# Side-chain substitutions in a nanobody modelled against an oligoribonuclease

The starting design is a 125-residue nanobody directed at an oligoribonuclease from an unclassified Candidatus Saccharibacteria organism. All structures and binding outcomes here are computed, and none comes from an assay.

Target sequence: MKDFKKARPTKLLWIDLEMTGLDPKKDVILEVAAEVTDFNFKTLGSYEAIIKHSNRKLKNMNEWSLKQHKASGLTEKIQTIGRPEKDVKLELAGFIKGHFGKEPAIIAGNSIHNDRLFITRWWPEIDELLHYRMMDVSSLKIWMQGKHRIEYKKKDVHRAFDDIQASIAEFQYYLEKLKK

Starting nanobody: DVQLVESGGGLVNPGGSLRLSCAASGRSVSDYDMGWFRQAPGKEREFVVAISYSGRIYDAVSLEGRFTISRDNAKNTVYLQINSLRPEDTAVYYCASADSFIYSGGSVIPKGAYWGQGTLVTVSS

Predicted structure:
């Protein structure tokens, strides 16, 4: 085994964000969850935080988002335990650097490009720590449905940590279906 | 004025079980990261188990699942259930509440933490 091949990725940074909406130019990040795993899905680290925002910002999100976040309990948590965004950014940056060093972190998740757009817009210092490639479970979802007519049914919980666990479980499910 | 008060420590026989309590005031245990740590004489404080504001449970890998955290929101209390007690479990056990726990390497780093006074657990040899 040659030294060049030992430079292959060894860890993934699973990310999920909850936002006020889908437009990174006007919508903001409400909750972040991050989990570092190896390629056997062993958890090496985890971070989560709820970000504080003004009540005016919260009431301006669209009706669908308001309903979803109220139902999940996130709106109440933002108002009670939301943390300053600058502290969350510093902690998340330190978490990523602690696990990846100078190696750019490959982010993973479902439709992860949407999360990436928000990170690029609002957290450019986090974006600088990330690899340009992303591992999107949705790409494999499309392949499994189209090639094999395999579906994965997951619980819709709309909280960042639970969504990460669901994405990992979905990816594992697909890998099990493909091992033969 | 966040205050955490541990209770339930004492002398126990090896193989026994013990439940510690942490009564909180000044914040809700359901809204914050809550955890248990311990410190044996002459050793650094070490992580035991935690539950996040979202309900995620983090365990210290070396403790082999013998330590279980739970919370009772109505009583604003967090519990530590310790099973199959061993002499090496002898320590002062501390409850902590944090704005955030950062899980890494089988431990957590508390941010913005409040600590209780501790309760002593002694396991006879």
């Amino acid at each position: 085994m040659k030294d060049f091949k030992k430079a292959r990725p060894t860890k993934l940074l699973w990310i999920d964000l909850e936002m006020t909406g889908l437009d990174p130019k006007k919508d903001v990040i409400l909750e972040v969850a991050a989990e570092v795993t190896d390629f056997n899905f062993k958890t090496l680290g985890s971070y989560e935080a709820i970000i504080k925002h003004s009540n005016r910002k919260l009431k301006n999100m669209n009706e669908w988002s308001l309903k979803q976040h109220k139902a999940s309990g996130l709106t109440e948590k933002i108002q009670t335990i939301g943390r300053p965004e600058k502290d969350v950014k510093l902690e998340l940056a330190g978490f990523i650097k602690g696990h990846f060093g100078k190696e750019p972190a490959i982010i993973a998740g479902n439709s992860i490009h949407n999360d990436r757009l928000f990170i690029t817009r609002w957290w450019p210092e986090i974006d600088e720590l990330l690899h340009y490639r992303m591992m999107d479970v949705s790409s494999l979802k499309i392949w499994m449905q189209g090639k094999h007519r395999i579906e994965y049914k997951k619980k819709d919980v709309h909280r960042a940590f639970d969504d990460i666990q669901a994405s990992i479980a979905e990816f594992q499910y697909y890998l099990e279906k493909l091992k033969k | 004025d966040v205050q955490l008060v541990e209770s339930g420590g004492g002398l126990v026989n090896p193989g026994g079980s013990l439940r510690l309590s942490c009564a909180a005031s000044g914040r809700s245990v359901s809204d914050y990261d809550m955890g248990w740590f311990r410190q044996a004489p002459g050793k650094e404080r070490e992580f035991v188990v935690a539950i996040s504001y979202s309900g995620r449970i983090y365990d210290a890998v070396s403790l082999e699942g013998r330590f279980t955290i739970s919370r009772d929101n109505a009583k604003n209390t967090v519990y530590l259930q310790i099973n199959s007690l061993r002499p090496e479990d002898t320590a002062v056990y501390y409850c902590a509440s944090a704005d955030s726990f950062i899980y890494s390497g089988g431990s957590v780093i508390p941010k913005g933490a409040y600590w209780g006074q501790g309760t002593l657990v002694t396991v006879s040899s």

Numbering is sequential along each chain rather than by an antibody scheme, and residues belong to the nanobody unless identified as the target's.

All three binding loops engage. In CDR1, Asp31 forms a salt bridge with target Lys77, and Tyr32 rests on target Ile81. In CDR2, Ser52 and Ser54 hydrogen-bond to target Glu48, Tyr53 lies across target residues 48 to 50, and Arg56 pairs with target Glu35. CDR3 follows a target strand, making backbone hydrogen bonds to its Leu44 and Ser46.

## Valine in place of Phe101, threonine in place of Ile109

For this CDR3 pair, predicted binding is higher, and the variant becomes the running best. Position 101 only grazes the target before and after, and position 109 makes no lasting contact. The effect may be indirect, since neighbouring Ser100 gains hydrogen bonds to target Arg83 and Glu91, although Asp99 loosens against that arginine.

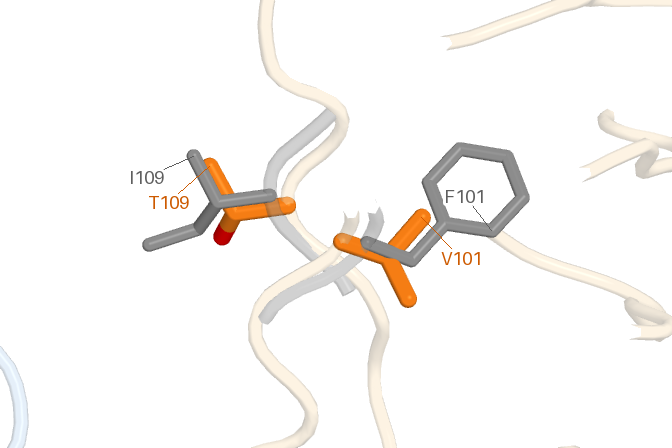
Val101 and Thr109, with old side chains gray and new ones orange; target residues, blue in other close-ups, are too distant to appear. Each close-up shows one of several predicted models, with close polar atoms joined by dashes; some don't hold up in repeat predictions, and the text doesn't count them.

## Phenylalanine in place of both Tyr53 and Arg56

This CDR2 variant is predicted to bind far less strongly than the running best. No reliable pose emerges. Phenylalanine lacks both tyrosine's hydroxyl and the charge that pairs Arg56 with target Glu35, and either loss could be responsible.

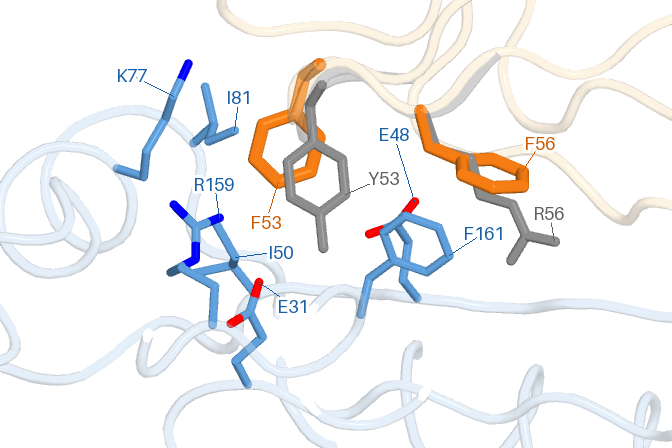
Phe53 and Phe56, overlaid on the earlier pose, with target Glu31, Glu48, Ile50 and Phe161.

## Proline in place of Ser30

Set against the running best, the Pro30 variant is indistinguishable in modelled binding and is not kept. This CDR1 position hydrogen-bonds to target Lys77 through its backbone, a contact that proline preserves.

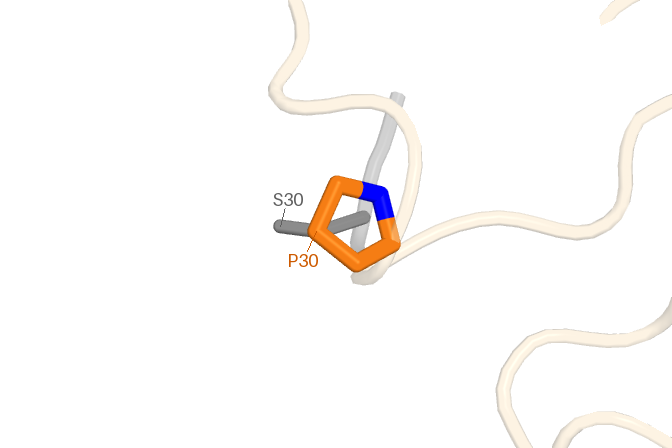
Pro30, with no target residue near enough to draw.

## Lysine in place of Tyr58, glycine in place of Ser100

The predicted consequence of this pair is a large loss of binding. Lys58 trades packing on target Ser46 for a salt bridge with target Glu48, while Gly100 gives up both of serine's hydrogen bonds. The new charge pair apparently cannot offset what is removed.

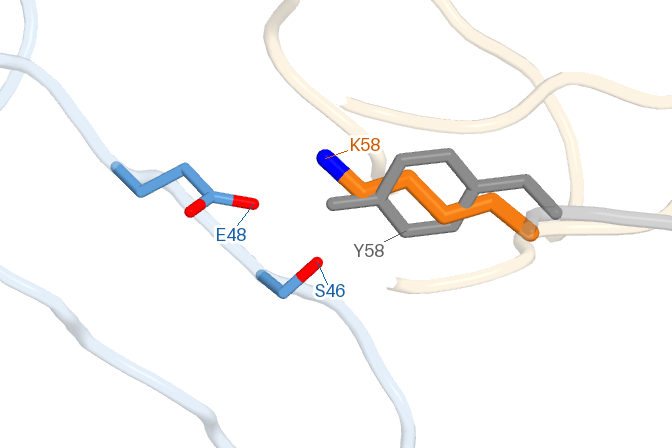
Lys58 with target Ser46 and Glu48.

## Asparagine in place of Ser54, aspartate in place of Arg56

For these CDR2 substitutions, computed binding is far lower. The pose again becomes uncertain. Aspartate puts a negative charge where arginine paired with target Glu35, making repulsion plausible, though asparagine may also disturb the hydrogen bond to target Glu48.

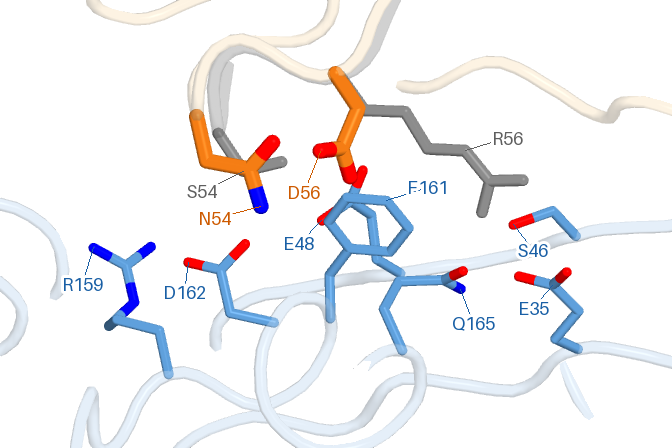
Asn54 and Asp56, overlaid on the earlier pose, with target Glu35, Ser46, Glu48 and Phe161.

## Tyrosine in place of Ser30, histidine in place of Tyr58

This variant is expected to bind less strongly than the running best. Tyr30 keeps the backbone bond to target Lys77, but the smaller His58 scarcely reaches target Ser46, and Tyr103 loses packing on target Thr43 and Ser46. Poorer coverage of that strand may explain the decline.

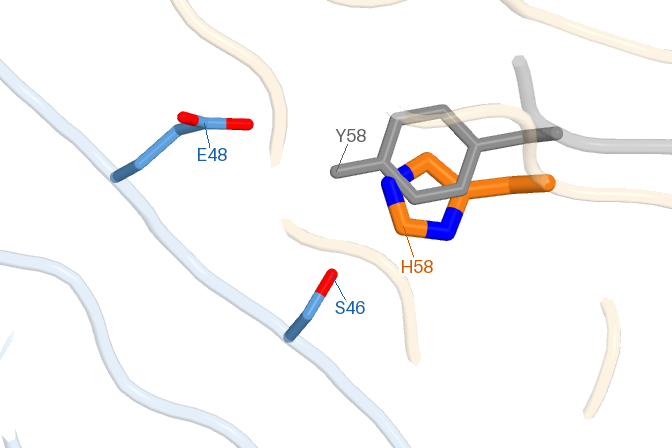
His58 with target Ser46 and Glu48.

## Methionine in place of Ser100

Compared with the running best, the Met100 variant is inferior in predicted binding. Methionine lies against target Tyr47, Arg83 and Glu91 but cannot reproduce serine's hydrogen bonds to the latter two. This charged patch seems better suited to serine's small, polar side chain.

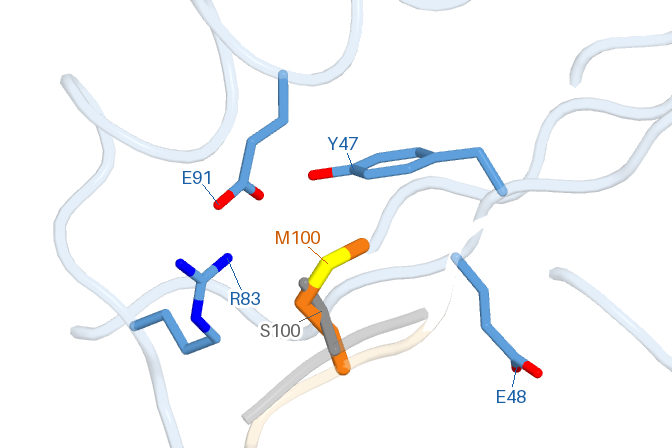
Met100 with target Tyr47, Glu48, Arg83 and Glu91.

## Asparagine in place of Asp99

The modelled consequence of Asn99 is a gain in binding, and it is carried forward. Aspartate only brushes target Arg83, whereas asparagine packs against target Ile81 and Arg83 and hydrogen-bonds to the isoleucine's backbone. Tyr32 gains a bond to the backbone of target Thr80, though Ser100 loses its bond to target Glu91. A compact, neutral residue may settle here more readily, despite the nearby positive charge.

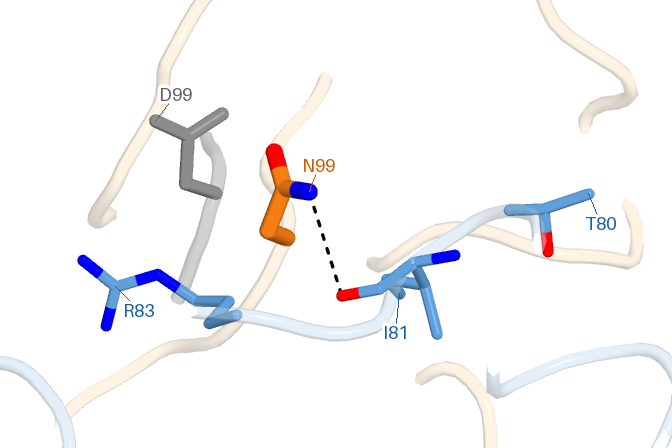
Asn99 with target Thr80, Ile81 and Arg83.

## Glycine in place of Ser52, threonine in place of Ser100

For this pair, predicted binding is lower. Gly52 loses the hydrogen bond to target Glu48. Ser100 rests on target Ala49 in the running best, whereas threonine bonds to the backbone of target Glu48 and touches target Arg83. Tyr32 and Tyr58 both lose contacts, and Asp33 comes close to the like charge of target Glu48, suggesting a wider disturbance.

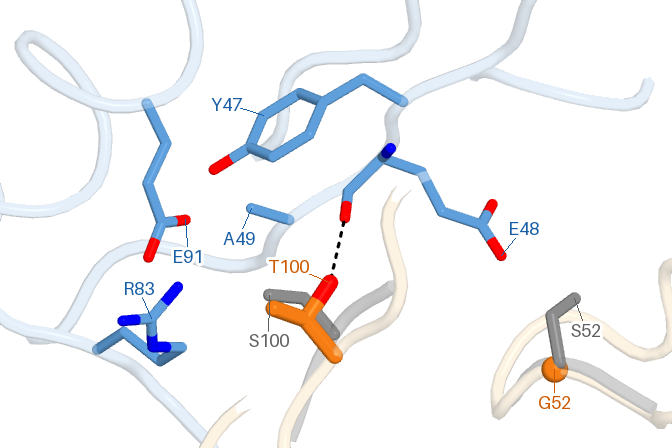
Gly52 and Thr100 with target Glu48, Ala49 and Arg83.

## Serine in place of Asp33, phenylalanine in place of Val101

This variant is predicted to bind more strongly than the running best, and replaces it. Ser33 in CDR1 makes no lasting contact, where aspartate grazed target Ile81, and the restored Phe101 remains as peripheral as valine. Ile102 gains packing on target Glu91. Removing a negative charge near an acidic surface may help, but the contacts leave the cause unsettled.

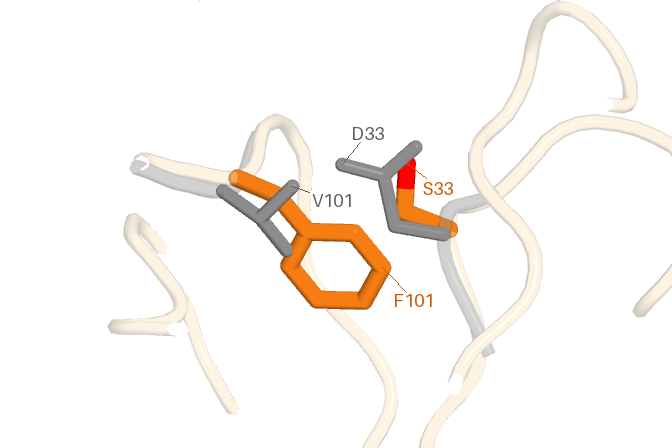
Ser33 and Phe101, with no target residue near enough to draw.

## Serine in place of Tyr53, alanine in place of Ile102

Against the running best, this variant is far inferior in computed binding. Ser53 forfeits tyrosine's broad packing and its hydrogen bonds to target Glu31 and the backbone of target Ala49. Ala102 is too short to retain isoleucine's packing on target Tyr47 and Glu91. Both truncations probably leave gaps.

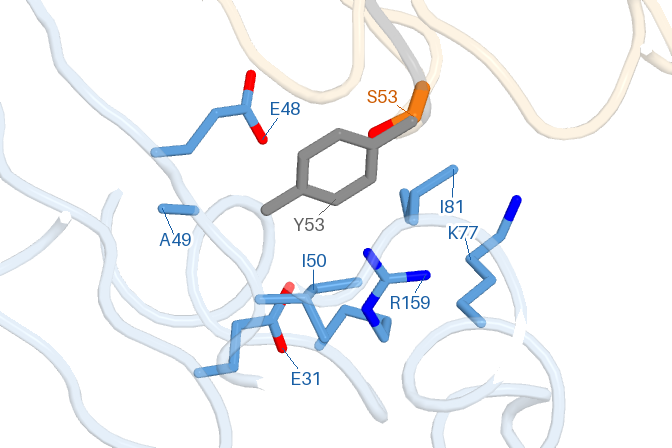
Ser53 with target Glu31, Glu48, Ala49, Ile50 and Ile81.

## Tryptophan in place of Asn99, isoleucine in place of Ser104

The expected consequence of these CDR3 substitutions is a large loss of binding. Trp99 still meets target Arg83 but loses target Ile81. Ile104 exchanges a hydrogen bond to target His99 for packing along that helix. Either larger side chain may displace the loop.

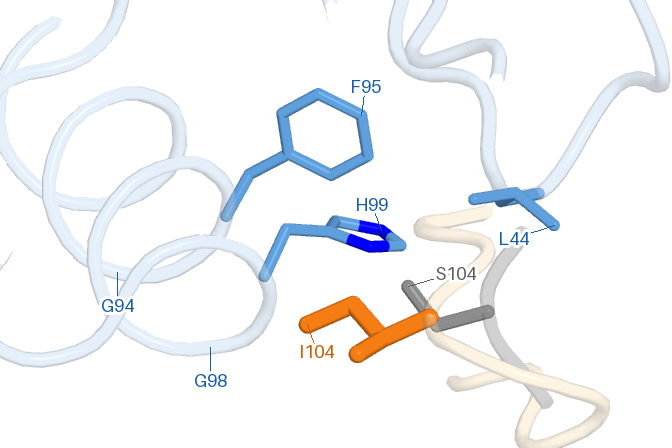
Ile104 with target Phe95, Gly98 and His99.

## Lysine in place of Tyr32, alanine in place of Ser104

For this pair, modelled binding is lower. Lys32 still lies on target Ile81, but the hydrogen bonds from positions 32 and 99 to the target backbone disappear. Ala104 also lacks the hydroxyl that bonds to target His99, so the cost may be shared.

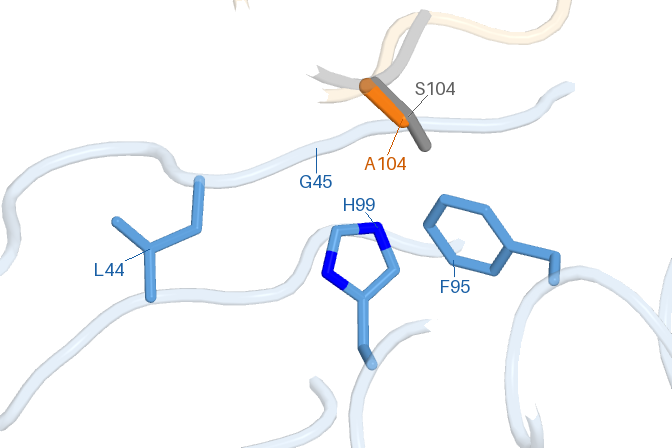
Ala104 with target Leu44, Gly45, Phe95 and His99.

## Isoleucine in place of Ser54, serine in place of Ile102

This variant is predicted to bind less strongly than the running best. Ile54 touches target Glu48 without hydrogen-bonding, while Ser102 only skims target Tyr47. Both seem mismatched, with a hydrocarbon facing a carboxylate and a small polar group facing an aromatic ring.

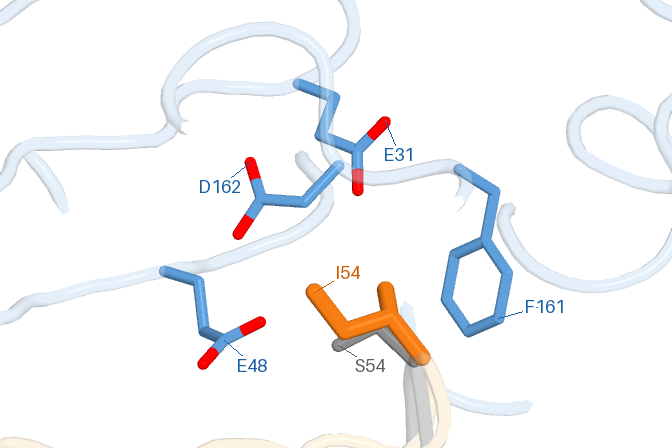
Ile54 with target Glu31, Glu48, Phe161 and Asp162.

## Glycine in place of Ser52, proline in place of Asn99

Beside the running best, this variant is indistinguishable in predicted binding and is not adopted. Both side-chain hydrogen bonds vanish, but Pro99 retains packing on target Ile81 and Arg83. New bonds from Tyr53 and Ser100 to target Glu48 may compensate. Because Gly52 is tolerated here, Thr100 becomes the likelier cause of their earlier joint loss.

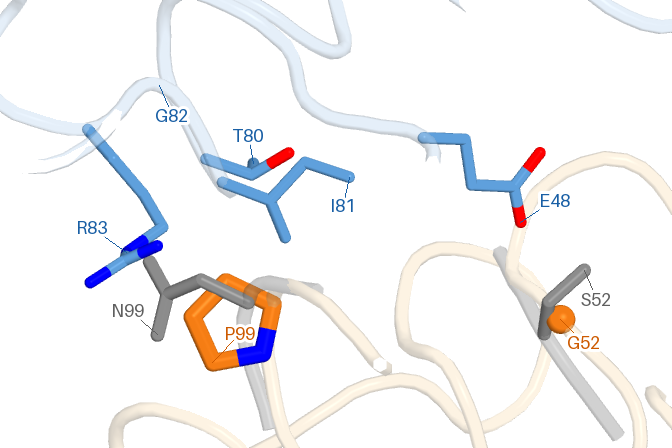
Gly52 and Pro99 with target Glu48, Ile81 and Arg83.

## Proline in place of Asn99

Pro99 alone makes no appreciable difference to computed binding, and Asn99 stays. Packing on target Ile81 and Arg83 persists, and Ser100 again bonds to the backbone of target Glu48. Compact, neutral packing therefore seems more important than asparagine's hydrogen bond.

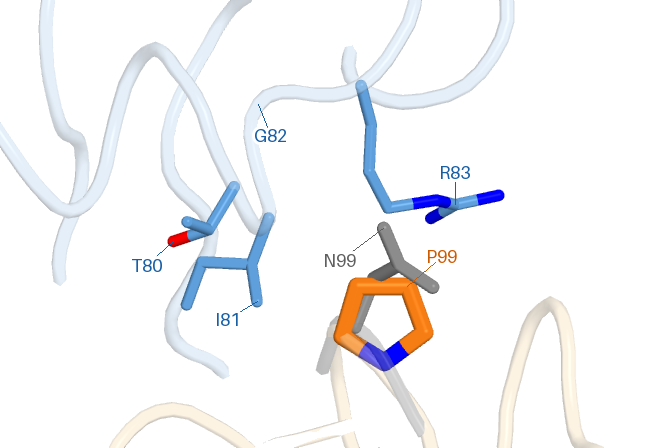
Pro99 with target Thr80, Ile81, Gly82 and Arg83.

## Glycine in place of Ser30, arginine in place of Ile102

For this pair, predicted binding is lower. Gly30, like serine in the running best, only brushes target Lys77. Arg102 leaves target Tyr47 and Glu91 for target Phe95, forming no salt bridge, while Tyr58 and Tyr103 lose packing on target Ser46. These changes make arginine the likelier cause.

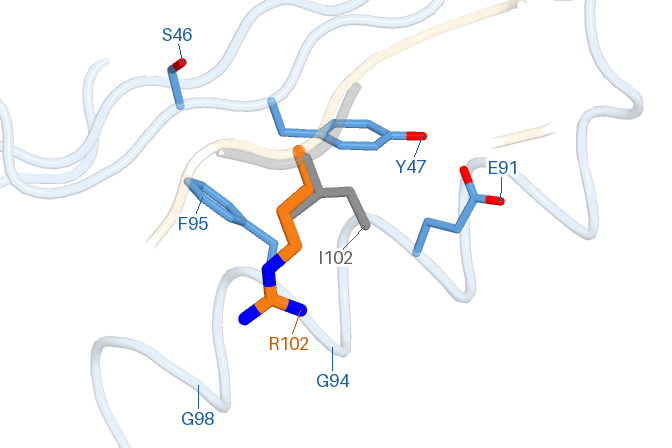
Arg102 with target Ser46, Tyr47, Glu91 and Phe95.

## The resulting design

The best design overall differs from the start by Ser33, Asn99 and Thr109. It is predicted to bind far more strongly, with a confidently modelled interface.

Final nanobody: DVQLVESGGGLVNPGGSLRLSCAASGRSVSDYSMGWFRQAPGKEREFVVAISYSGRIYDAVSLEGRFTISRDNAKNTVYLQINSLRPEDTAVYYCASANSFIYSGGSVTPKGAYWGQGTLVTVSS

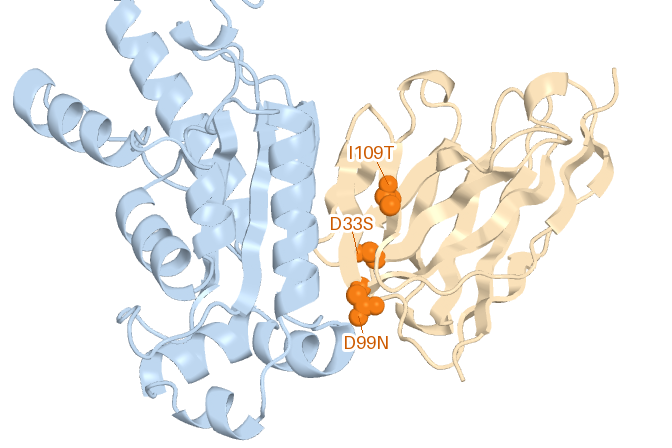
The final complex, with the target pale blue, the nanobody pale orange and substituted side chains as orange spheres.

## What the target wants from a binder

The predictions favor keeping the CDR2 core: Tyr53 across target residues 48 to 50, a positive Arg56 at target Glu35, a small hydroxyl at position 54 for target Glu48, and Tyr58 over target Ser46. CDR1 contributes Asp31 against target Lys77 and Tyr32 against target Thr80 and Ile81.

In CDR3, they favor a compact, neutral residue at 99, serine at 100, a branched hydrophobic side chain at 102 against target Tyr47, and Ser104 for target His99. Tyr103 maintains the backbone pairing with target Ser46. Positions 30 and 52 appear more tolerant.

The modelling argues against removing the charge at 56, shrinking 53 or 102, adding bulk at 99, 100 or 104, and perhaps keeping acids at 33 and 99. Most of these preferences come from paired substitutions, so the role of each position remains an inference.